The target is a DUF2116 family Zn-ribbon domain-containing protein from Flavobacteriales.

Target sequence (residues named without a prefix): MEQLNCKNCNEPLSGRVDKRFCDDHCRNAYHNDSRRARSAQKRTVQVHLSRNYRILSALRARGVREVHEEYLRGQGFDDRFCTERSQENTTIVFDLMLERRDNFSFRLLGRQN

Starting antibody Fv (heavy chain H: and light chain L:, each numbered sequentially): VH: QVQLQQSGAELVRPGTSVKISCKASGYTFTKLDMGWVKQRPGHGLEWIGDIDPSNGETNYNEKFKGKATLTADTSSSTAYMQLSSLTSEDSAVYFCATLSFGKRYWGQGTTLTVSS VL: DIQMTQSSSSFSVSLGDRTTITCKASEDILVQIAWFQQKPGNAPRLLISGVKFRKTGVPSRFSGSGSGKDYTLSITSLQTEDVATYYCQQLVSNVATFGGGTKLEIK

Predicted complex (target, then binder):
Amino acid sequence: MEQLNCKNCNEPLSGRVDKRFCDDHCRNAYHNDSRRARSAQKRTVQVHLSRNYRILSALRARGVREVHEEYLRGQGFDDRFCTERSQENTTIVFDLMLERRDNFSFRLLGRQN
Amino acid sequence: QVQLQQSGAELVRPGTSVKISCKASGYTFTKLDMGWVKQRPGHGLEWIGDIDPSNGETNYNEKFKGKATLTADTSSSTAYMQLSSLTSEDSAVYFCATLSFGKRYWGQGTTLTVSS
Amino acid sequence: DIQMTQSSSSFSVSLGDRTTITCKASEDILVQIAWFQQKPGNAPRLLISGVKFRKTGVPSRFSGSGSGKDYTLSITSLQTEDVATYYCQQLVSNVATFGGGTKLEIK
Repeated sequence: MEQLNCKNCNEPLSGRVDKRFCDDHCRNAYHNDSRRARSAQKRTVQVHLSRNYRILSALRARGVREVHEEYLRGQGFDDRFCTERSQENTTIVFDLMLERRDNFSFRLLGRQN
Repeated sequence: QVQLQQSGAELVRPGTSVKISCKASGYTFTKLDMGWVKQRPGHGLEWIGDIDPSNGETNYNEKFKGKATLTADTSSSTAYMQLSSLTSEDSAVYFCATLSFGKRYWGQGTTLTVSS
Repeated sequence: DIQMTQSSSSFSVSLGDRTTITCKASEDILVQIAWFQQKPGNAPRLLISGVKFRKTGVPSRFSGSGSGKDYTLSITSLQTEDVATYYCQQLVSNVATFGGGTKLEIK
């Protein structure tokens, strides 16, 4: 018989061959760690999306139509995090679009309904 | 080779109107906004307004609302500025210029003289 | 409208010296600025896009700095061909206002 170990604490298990945890404490700890790790990954993406949207929203509220890349970079805008990317290097974050116009310039647009 | 070619010098009387043209070549006319700048001797550069040639949308400096009217003709790649109710204060050199951080092209300037 | 103020209308500077030209905005312009050089009889010439990006062909003795409301164009080792009027322009609002200009002269 193969020796099975607890998935959480790695101690040897006894009893049923389908047993995976020493007890309910180990089972709960294992699932909490997995949930926490998955939540942390999701939270990282959410933080970047929220920052990007805040940056674009503030520019939009100010009435800015053209944005220098230097400003976006300085604010921590990261174009890897978006809700959609279209052809021609257009980054979409919810209802806002950022379209590259040349080496330095981006046009900020509202999404067409 | 990008070029903004403006119409020639104008000598006009007070109370009339004038239309200055700016013909673009060497780039896609609808890709850049076109702005207009006034320069009187001793007064520096003054932004009049701009137009998006792709949709005709304009923005005006409040000082020039009612004075300047900006239009664009995509079929000829030409932007226009009409100045109305001319006075001696309108005597200046007027430039067209593209509005972008990277692609700032300028016309050669058009001298307008308003003389009675 | 955003007012752009260049505090000096003219400077006289010796050849080879360093000079700075300042521009103050009436509100934060989010580094959306451009600097131009204009010589008599010519259209303005873009020197610097944003705070730091020199246009291709602009000598390295020209540099920019600033943030918020306060921006500076620096010219090191002044040359005779640098005699011109210098303008800042903000590009943050619908109306892209210029500063009043600073004329640079050689002593």

All structures and outcomes here are computed rather than measured, so real binding may differ.

Step 1 makes the edits L:Gly50Gln and L:Phe53Arg. Predicted affinity falls sharply relative to the starting design, our first baseline. In that design, L:Gly50 grazes the target's His68 and Glu70, while L:Phe53 rests against both and against Phe104. The variant cannot be placed reliably on the target, so crowding by the glutamine and loss of aromatic packing are only possible explanations.

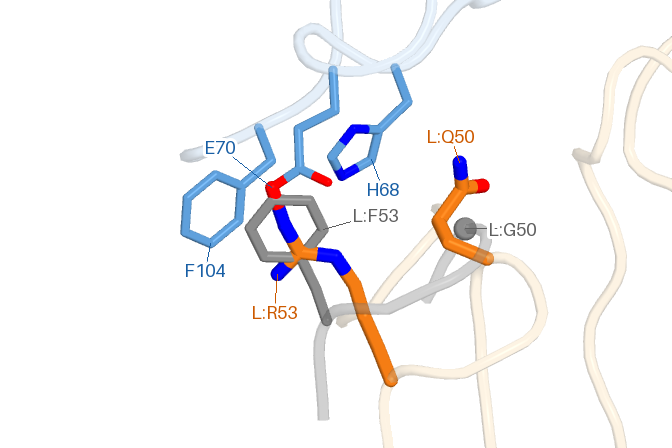
L:Gly50Gln and L:Phe53Arg beside His68, Glu70 and Phe104, with old side chains gray, new ones orange and target residues blue. Dashes in these pictures mark polar contacts in a single prediction; the description keeps to bonds found in a majority of the models.

Step 2 introduces H:Gly102Arg, L:Asp28Pro and L:Ser49Glu, and the modelled binder becomes neither tighter nor weaker. The arginine leans on Phe104, the proline keeps a backbone hydrogen bond to Arg62, and the glutamate still hydrogen-bonds to His68. Elsewhere L:Gln32 gains contacts, but the salt bridges from H:Asp33 and H:Asp50 to Arg65 disappear. Gains and losses may cancel, and the baseline stays.

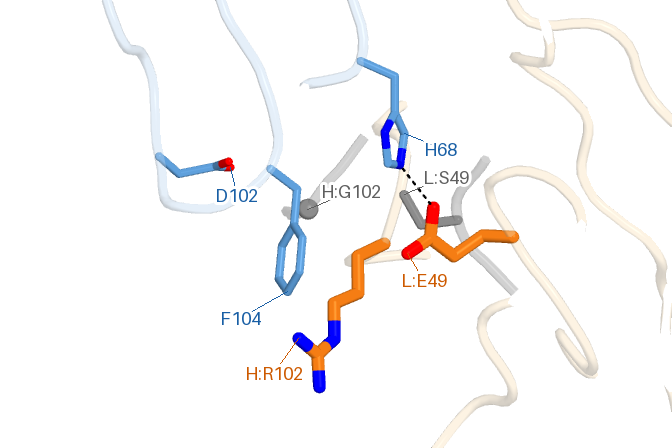
L:Ser49Glu and H:Gly102Arg near His68, Asp102 and Phe104.

Introduced together in step 3, H:Phe101Tyr and H:Gly102Tyr give a badly compromised predicted affinity. In the baseline's CDR-H3 loop, H:Phe101 lies across the target strand residues Glu66, Val67, His68 and Ser105, and the glycine skims Asp102, Phe104 and Ser105. No dependable complex emerges to show which tyrosine is at fault, and both are dropped.

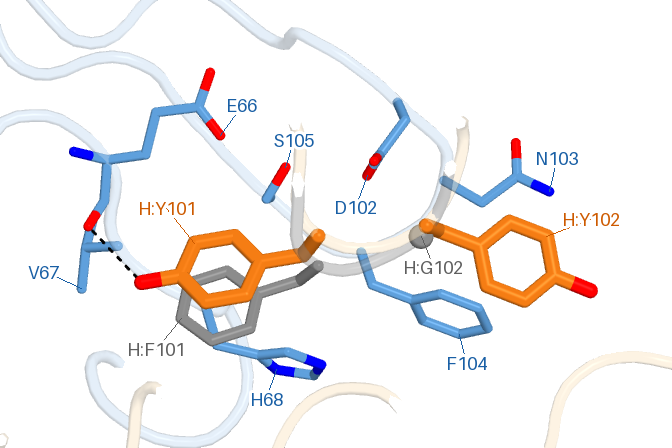
H:Phe101Tyr and H:Gly102Tyr with target segments Glu66 to His68 and Asp102 to Ser105.

What H:Lys31Leu and L:Ser49Val do in step 4 is greatly reduce expected binding. H:Lys31 bonds to Arg101 through its backbone, while the framework residue L:Ser49 hydrogen-bonds to His68 and touches Phe104. Valine has no hydroxyl to offer the histidine, which may matter, but the variant's position is uncertain and neither edit is tested alone.

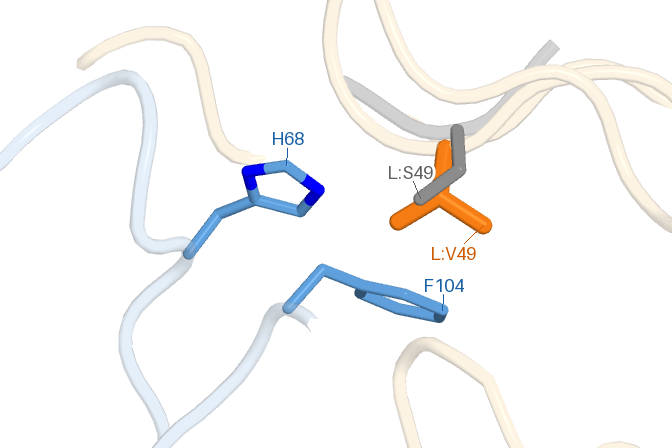
L:Ser49Val beside His68 and Phe104.

Following H:Ser100Gly, L:Arg54Leu and L:Val92Leu in step 5, computed affinity is roughly maintained. The glycine gives up the serine's hydrogen bond to Asp102, and L:Leu92 sits against Val64 where the valine met Arg62. Neither residue at L:54 contacts the target steadily. These positions seem to have some latitude, but the edits are not carried forward.

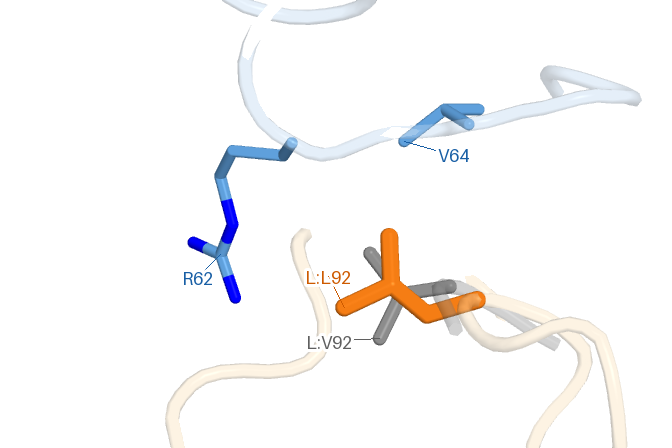
L:Val92Leu with Arg62 and Val64.

Once step 6 introduces H:Gly102Ser, L:Ser49Tyr and L:Val51Phe, the binder is predicted to be far weaker. L:Val51 normally lies against Glu70 and bonds to it through the backbone, close to where L:Ser49 holds His68. All three edits add bulk at the interface, so crowding is plausible, although there is no trustworthy structure to confirm it.

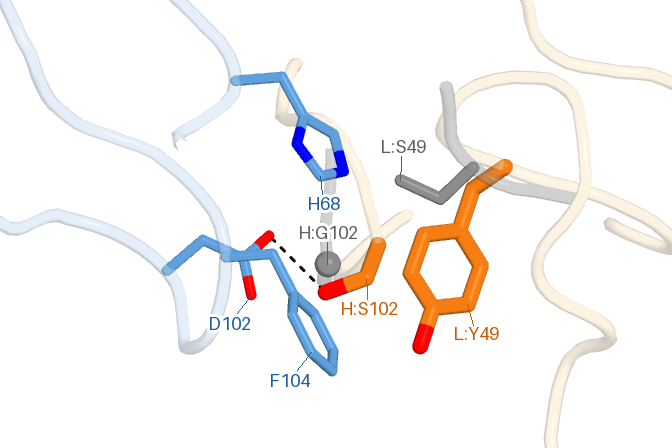
L:Ser49Tyr and H:Gly102Ser near His68, Asp102 and Phe104.

In step 7, H:Ser100Ala and L:Ile29Leu give a predicted affinity that is compromised. Alanine removes the hydroxyl that bonds to Asp102, yet glycine was tolerated there in step 5, so that loss is an incomplete explanation. L:Ile29 has no stable target contact and might instead support the shape of CDR-L1. The variant's placement is too uncertain to settle this.

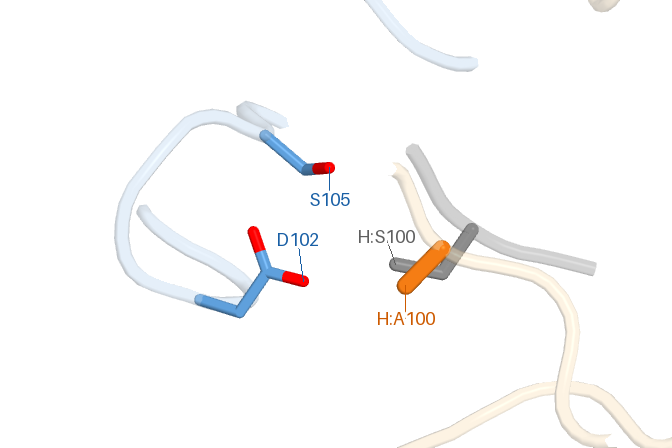
H:Ser100Ala beside Asp102 and Ser105.

What L:Lys52Ser does in step 8 is boost predicted binding, and this design becomes the baseline. The CDR-L2 lysine engaged Glu70 only through its backbone. Serine keeps that bond and adds one from its side chain, suggesting that a short hydroxyl group meets the carboxylate more readily than a long, flexible amine. The gain comes despite H:Phe101 losing its backbone bond to Ser105.

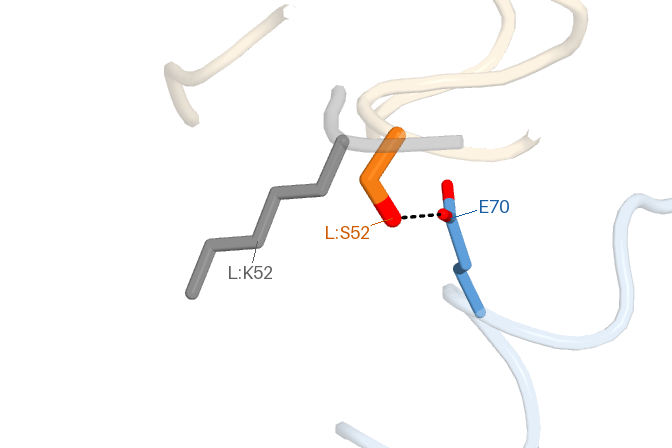
L:Lys52Ser beside Glu70.

Following L:Leu30Tyr in step 9, expected affinity decreases steeply from the new baseline. The CDR-L1 leucine nestles against Arg62 and Tyr71, both on target helices. No reliable arrangement is found for the variant, but this is a single edit, so the loss belongs to the tyrosine. Its longer, rigid ring probably fits poorly where leucine sits.

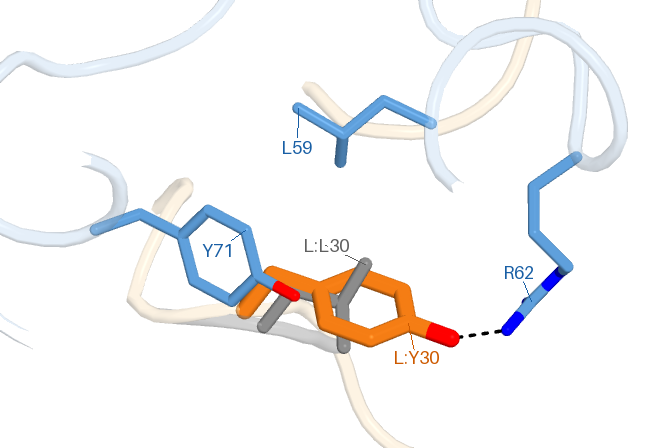
L:Leu30Tyr among Leu59, Arg62 and Tyr71.

With H:Gly102Arg and L:Leu30Trp in step 10, the modelled binder becomes much weaker and has no settled position. The edits replace a glycine whose backbone now bonds to Asp102 and the leucine against Arg62 and Tyr71. Since this arginine was tolerated in step 2 and a ring at L:30 was costly in step 9, tryptophan is the likelier cause.

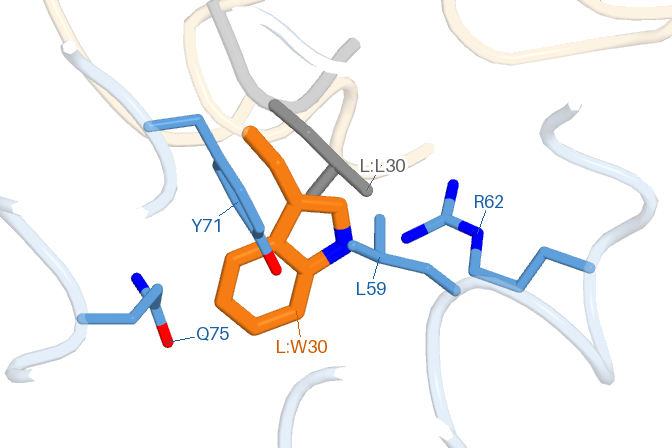
L:Leu30Trp among Leu59, Arg62, Tyr71 and Gln75.

Introduced in step 11, H:Ser100Ala, H:Phe101Tyr and L:Phe53Leu give a lower computed affinity. H:Tyr101 retains Glu66, His68 and Ser105 but loses the hydrophobic contacts with Val67 and Phe104. The alanine, like the serine in this baseline, only brushes Asp102, and L:Leu53 keeps its predecessor's partners while adding Glu69. Poorer CDR-H3 packing may contribute, though no single edit can be blamed.

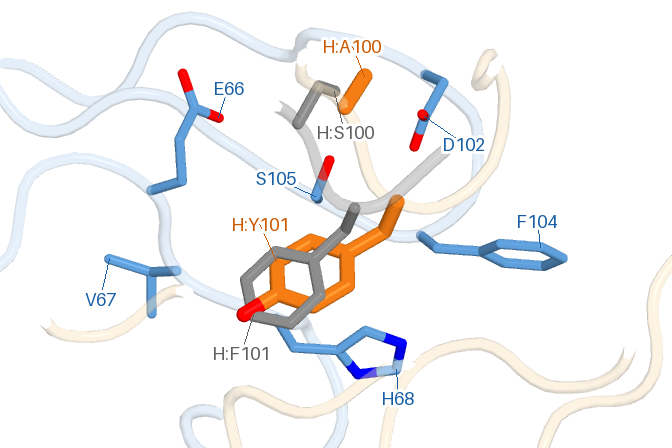
H:Phe101Tyr and H:Ser100Ala with Glu66, Val67, His68, Asp102, Phe104 and Ser105.

The effect of H:Lys31Trp, L:Gln32Tyr and L:Asn94Tyr in step 12 is to cut predicted binding severely. L:Gln32 hydrogen-bonds to the backbone of His68, while the backbones of H:Lys31 and L:Asn94 bond to Arg101 and Arg65, respectively. Large rings could disturb these close polar contacts, but the variant yields no convincing complex to inspect.

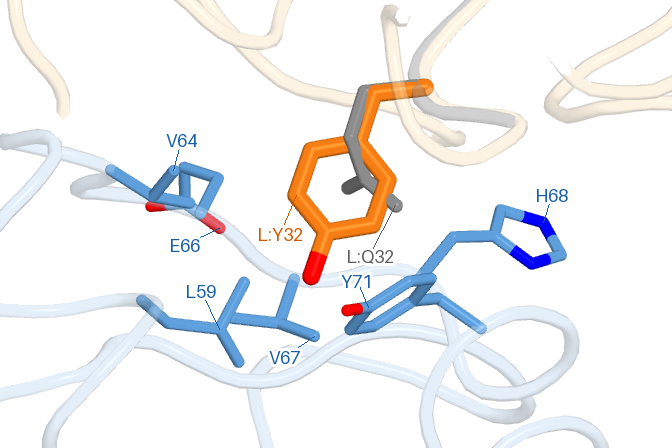
L:Gln32Tyr, laid onto the baseline's pose, near Val64, Glu66, Val67, His68 and Tyr71.

Following H:Leu32Tyr and H:Phe101His in step 13, predicted affinity increases, and both edits enter the baseline. The CDR-H1 leucine hardly reached Arg101, whereas tyrosine hydrogen-bonds to that residue's backbone and to Asp102. Histidine preserves the phenylalanine's packing, adds a bond to the Glu66 backbone and restores the backbone bond to Ser105. Both rings bring polar groups that find partners, so either could drive the gain.

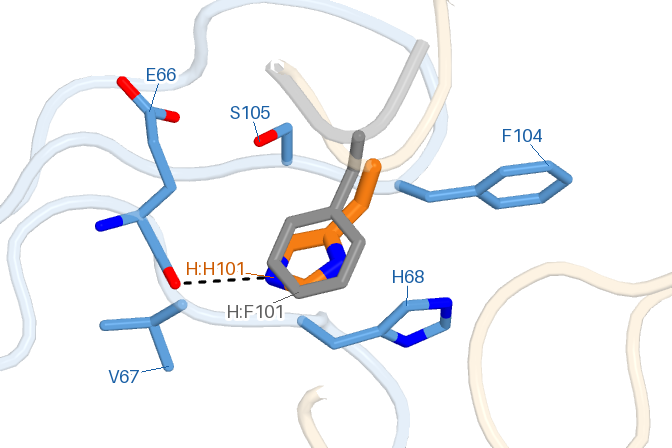
H:Phe101His against Glu66, Val67, His68, Phe104 and Ser105.

Once step 14 introduces H:Asp52Pro, H:His101Phe and L:Phe53Ser, the binder is expected to be tighter, and it becomes the baseline. L:Ser53 bonds to Glu70 through both backbone and hydroxyl and still touches Phe104, while L:Ser52 loses its side-chain bond to Glu70. The proline forfeits a salt bridge to Arg107, and the returning phenylalanine forfeits the bond to Glu66. The new serine may help, but with so much given up, the contacts do not fully explain the improvement.

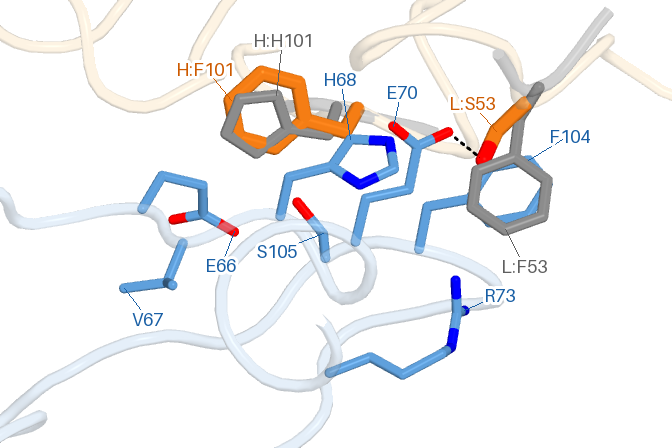
H:His101Phe and L:Phe53Ser with Glu66, Val67, His68, Glu70, Phe104 and Ser105.

In step 15, H:Lys31Tyr and L:Ser49Val leave modelled affinity heavily compromised. The tyrosine stays against Arg101 but lacks the lysine's side-chain bond to its backbone, and valine trades hydrogen bonds with His68 for simple packing. Some bonds form elsewhere, yet H:Tyr32 and H:Ser100 release Asp102, and H:Asp33 releases Arg107. As in step 4, the same two positions change together, so their effects cannot be separated.

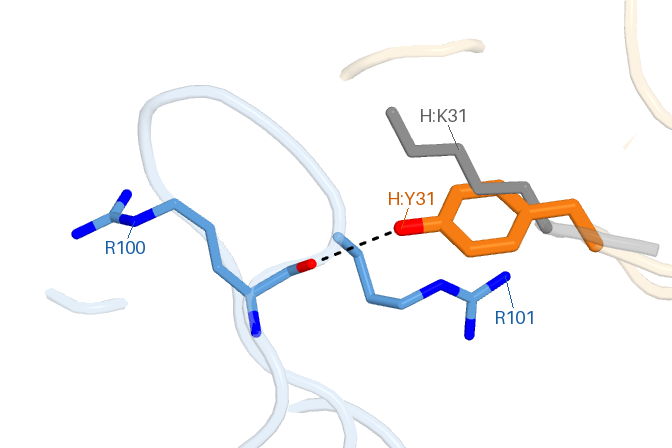
H:Lys31Tyr beside Arg100 and Arg101.

What H:Asn59Phe and L:Gly50His do in step 16 is strongly reduce computed binding. Both add packing, the phenylalanine with Arg65 and the histidine with His68, Glu70 and Tyr71. However, the glycine's backbone bond to His68 goes, and CDR-H3 loses contacts with Asp102 and Phe104. The added bulk may shift the binder, gaining contact in one place at a greater cost in another.

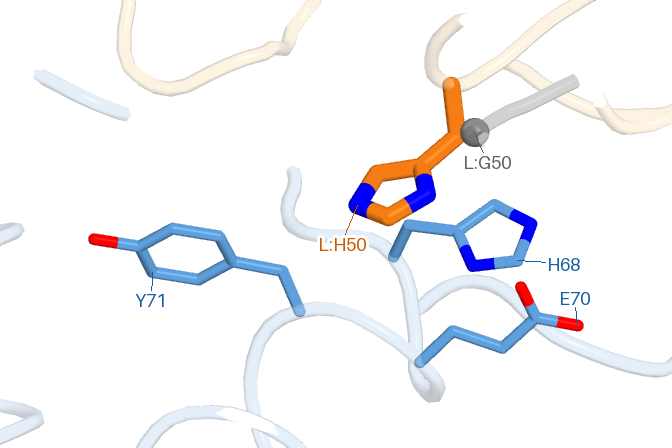
L:Gly50His against His68, Glu70 and Tyr71.

After H:Phe101Tyr and L:Ser52Ala in step 17, predicted affinity stays near that of the baseline, which is retained. Tyrosine reproduces the phenylalanine's contacts, and alanine keeps the backbone bond to Glu70. The hydroxyl at L:52 seems dispensable now that L:Ser53 supplies one. The result also cautions against blaming H:Tyr101 alone for steps 3 and 11.

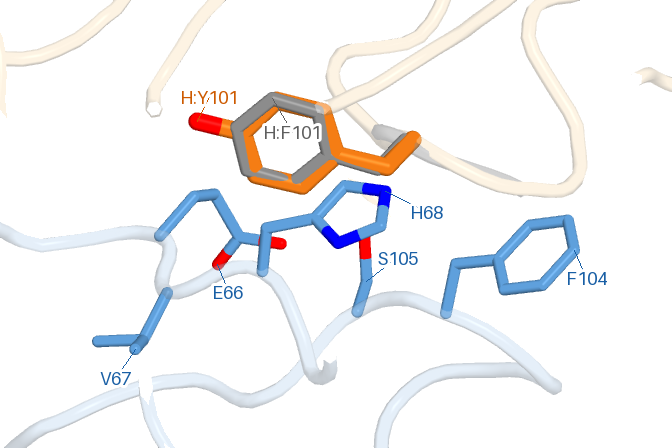
H:Phe101Tyr against Glu66, Val67, His68, Phe104 and Ser105.

Once H:Tyr32Ala, H:Gly102Asn and L:Ser49Lys are introduced in step 18, the binder is predicted to be far weaker. Alanine cannot make the tyrosine's bonds to Arg101 and Asp102, asparagine may distort the backbone that meets Asp102, and lysine may be too long to replace serine at His68. Without a credible bound structure, these remain inferences.

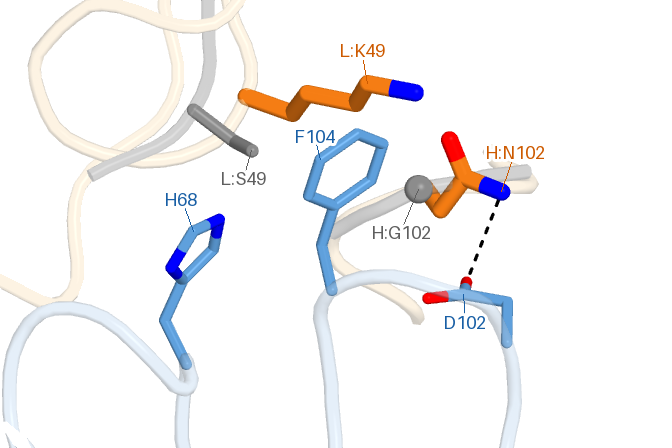
H:Gly102Asn and L:Ser49Lys near His68, Asp102 and Phe104.

The best design overall is the baseline from step 14, carrying H:Leu32Tyr, H:Asp52Pro, L:Lys52Ser and L:Phe53Ser. It is predicted to bind far better than the starting design, and its interface is modelled with confidence.

Final sequence: VH: QVQLQQSGAELVRPGTSVKISCKASGYTFTKYDMGWVKQRPGHGLEWIGDIPPSNGETNYNEKFKGKATLTADTSSSTAYMQLSSLTSEDSAVYFCATLSFGKRYWGQGTTLTVSS VL: DIQMTQSSSSFSVSLGDRTTITCKASEDILVQIAWFQQKPGNAPRLLISGVSSRKTGVPSRFSGSGSGKDYTLSITSLQTEDVATYYCQQLVSNVATFGGGTKLEIK

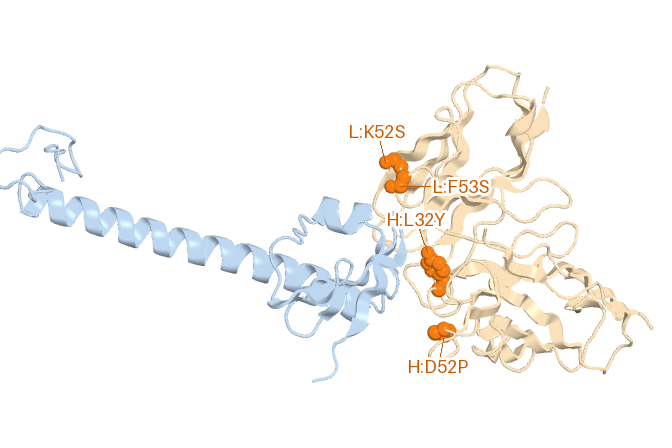
The final complex, with the target pale blue, the binder pale orange and side chains that differ from the start as orange spheres.

For this target, the predictions favor an aromatic ring surrounded by closely fitted hydrogen bonds. The ring at H:101 covers Glu66 to His68, Phe104 and Ser105. Phenylalanine serves, as can histidine or tyrosine in suitable company. Nearby, H:Lys31, H:Tyr32 and the CDR-H3 backbone provide polar partners for Arg101 and Asp102. The acidic H:Asp33, H:Asp50 and L:Glu27 pair with target arginines, although no edit tests them directly.

On the light chain, the predictions favor small residues along His68 and Glu70: serine at L:49, glycine at L:50, and a serine at L:52 or L:53 that can reach Glu70. They also favor keeping L:Leu30 against Tyr71 and L:Gln32 on the His68 backbone.

The clearest thing to avoid is a large aromatic residue at L:30. Bulk at L:50, valine, tyrosine or lysine at L:49, and most replacements of H:Gly102 also accompany large predicted losses, though always alongside other edits.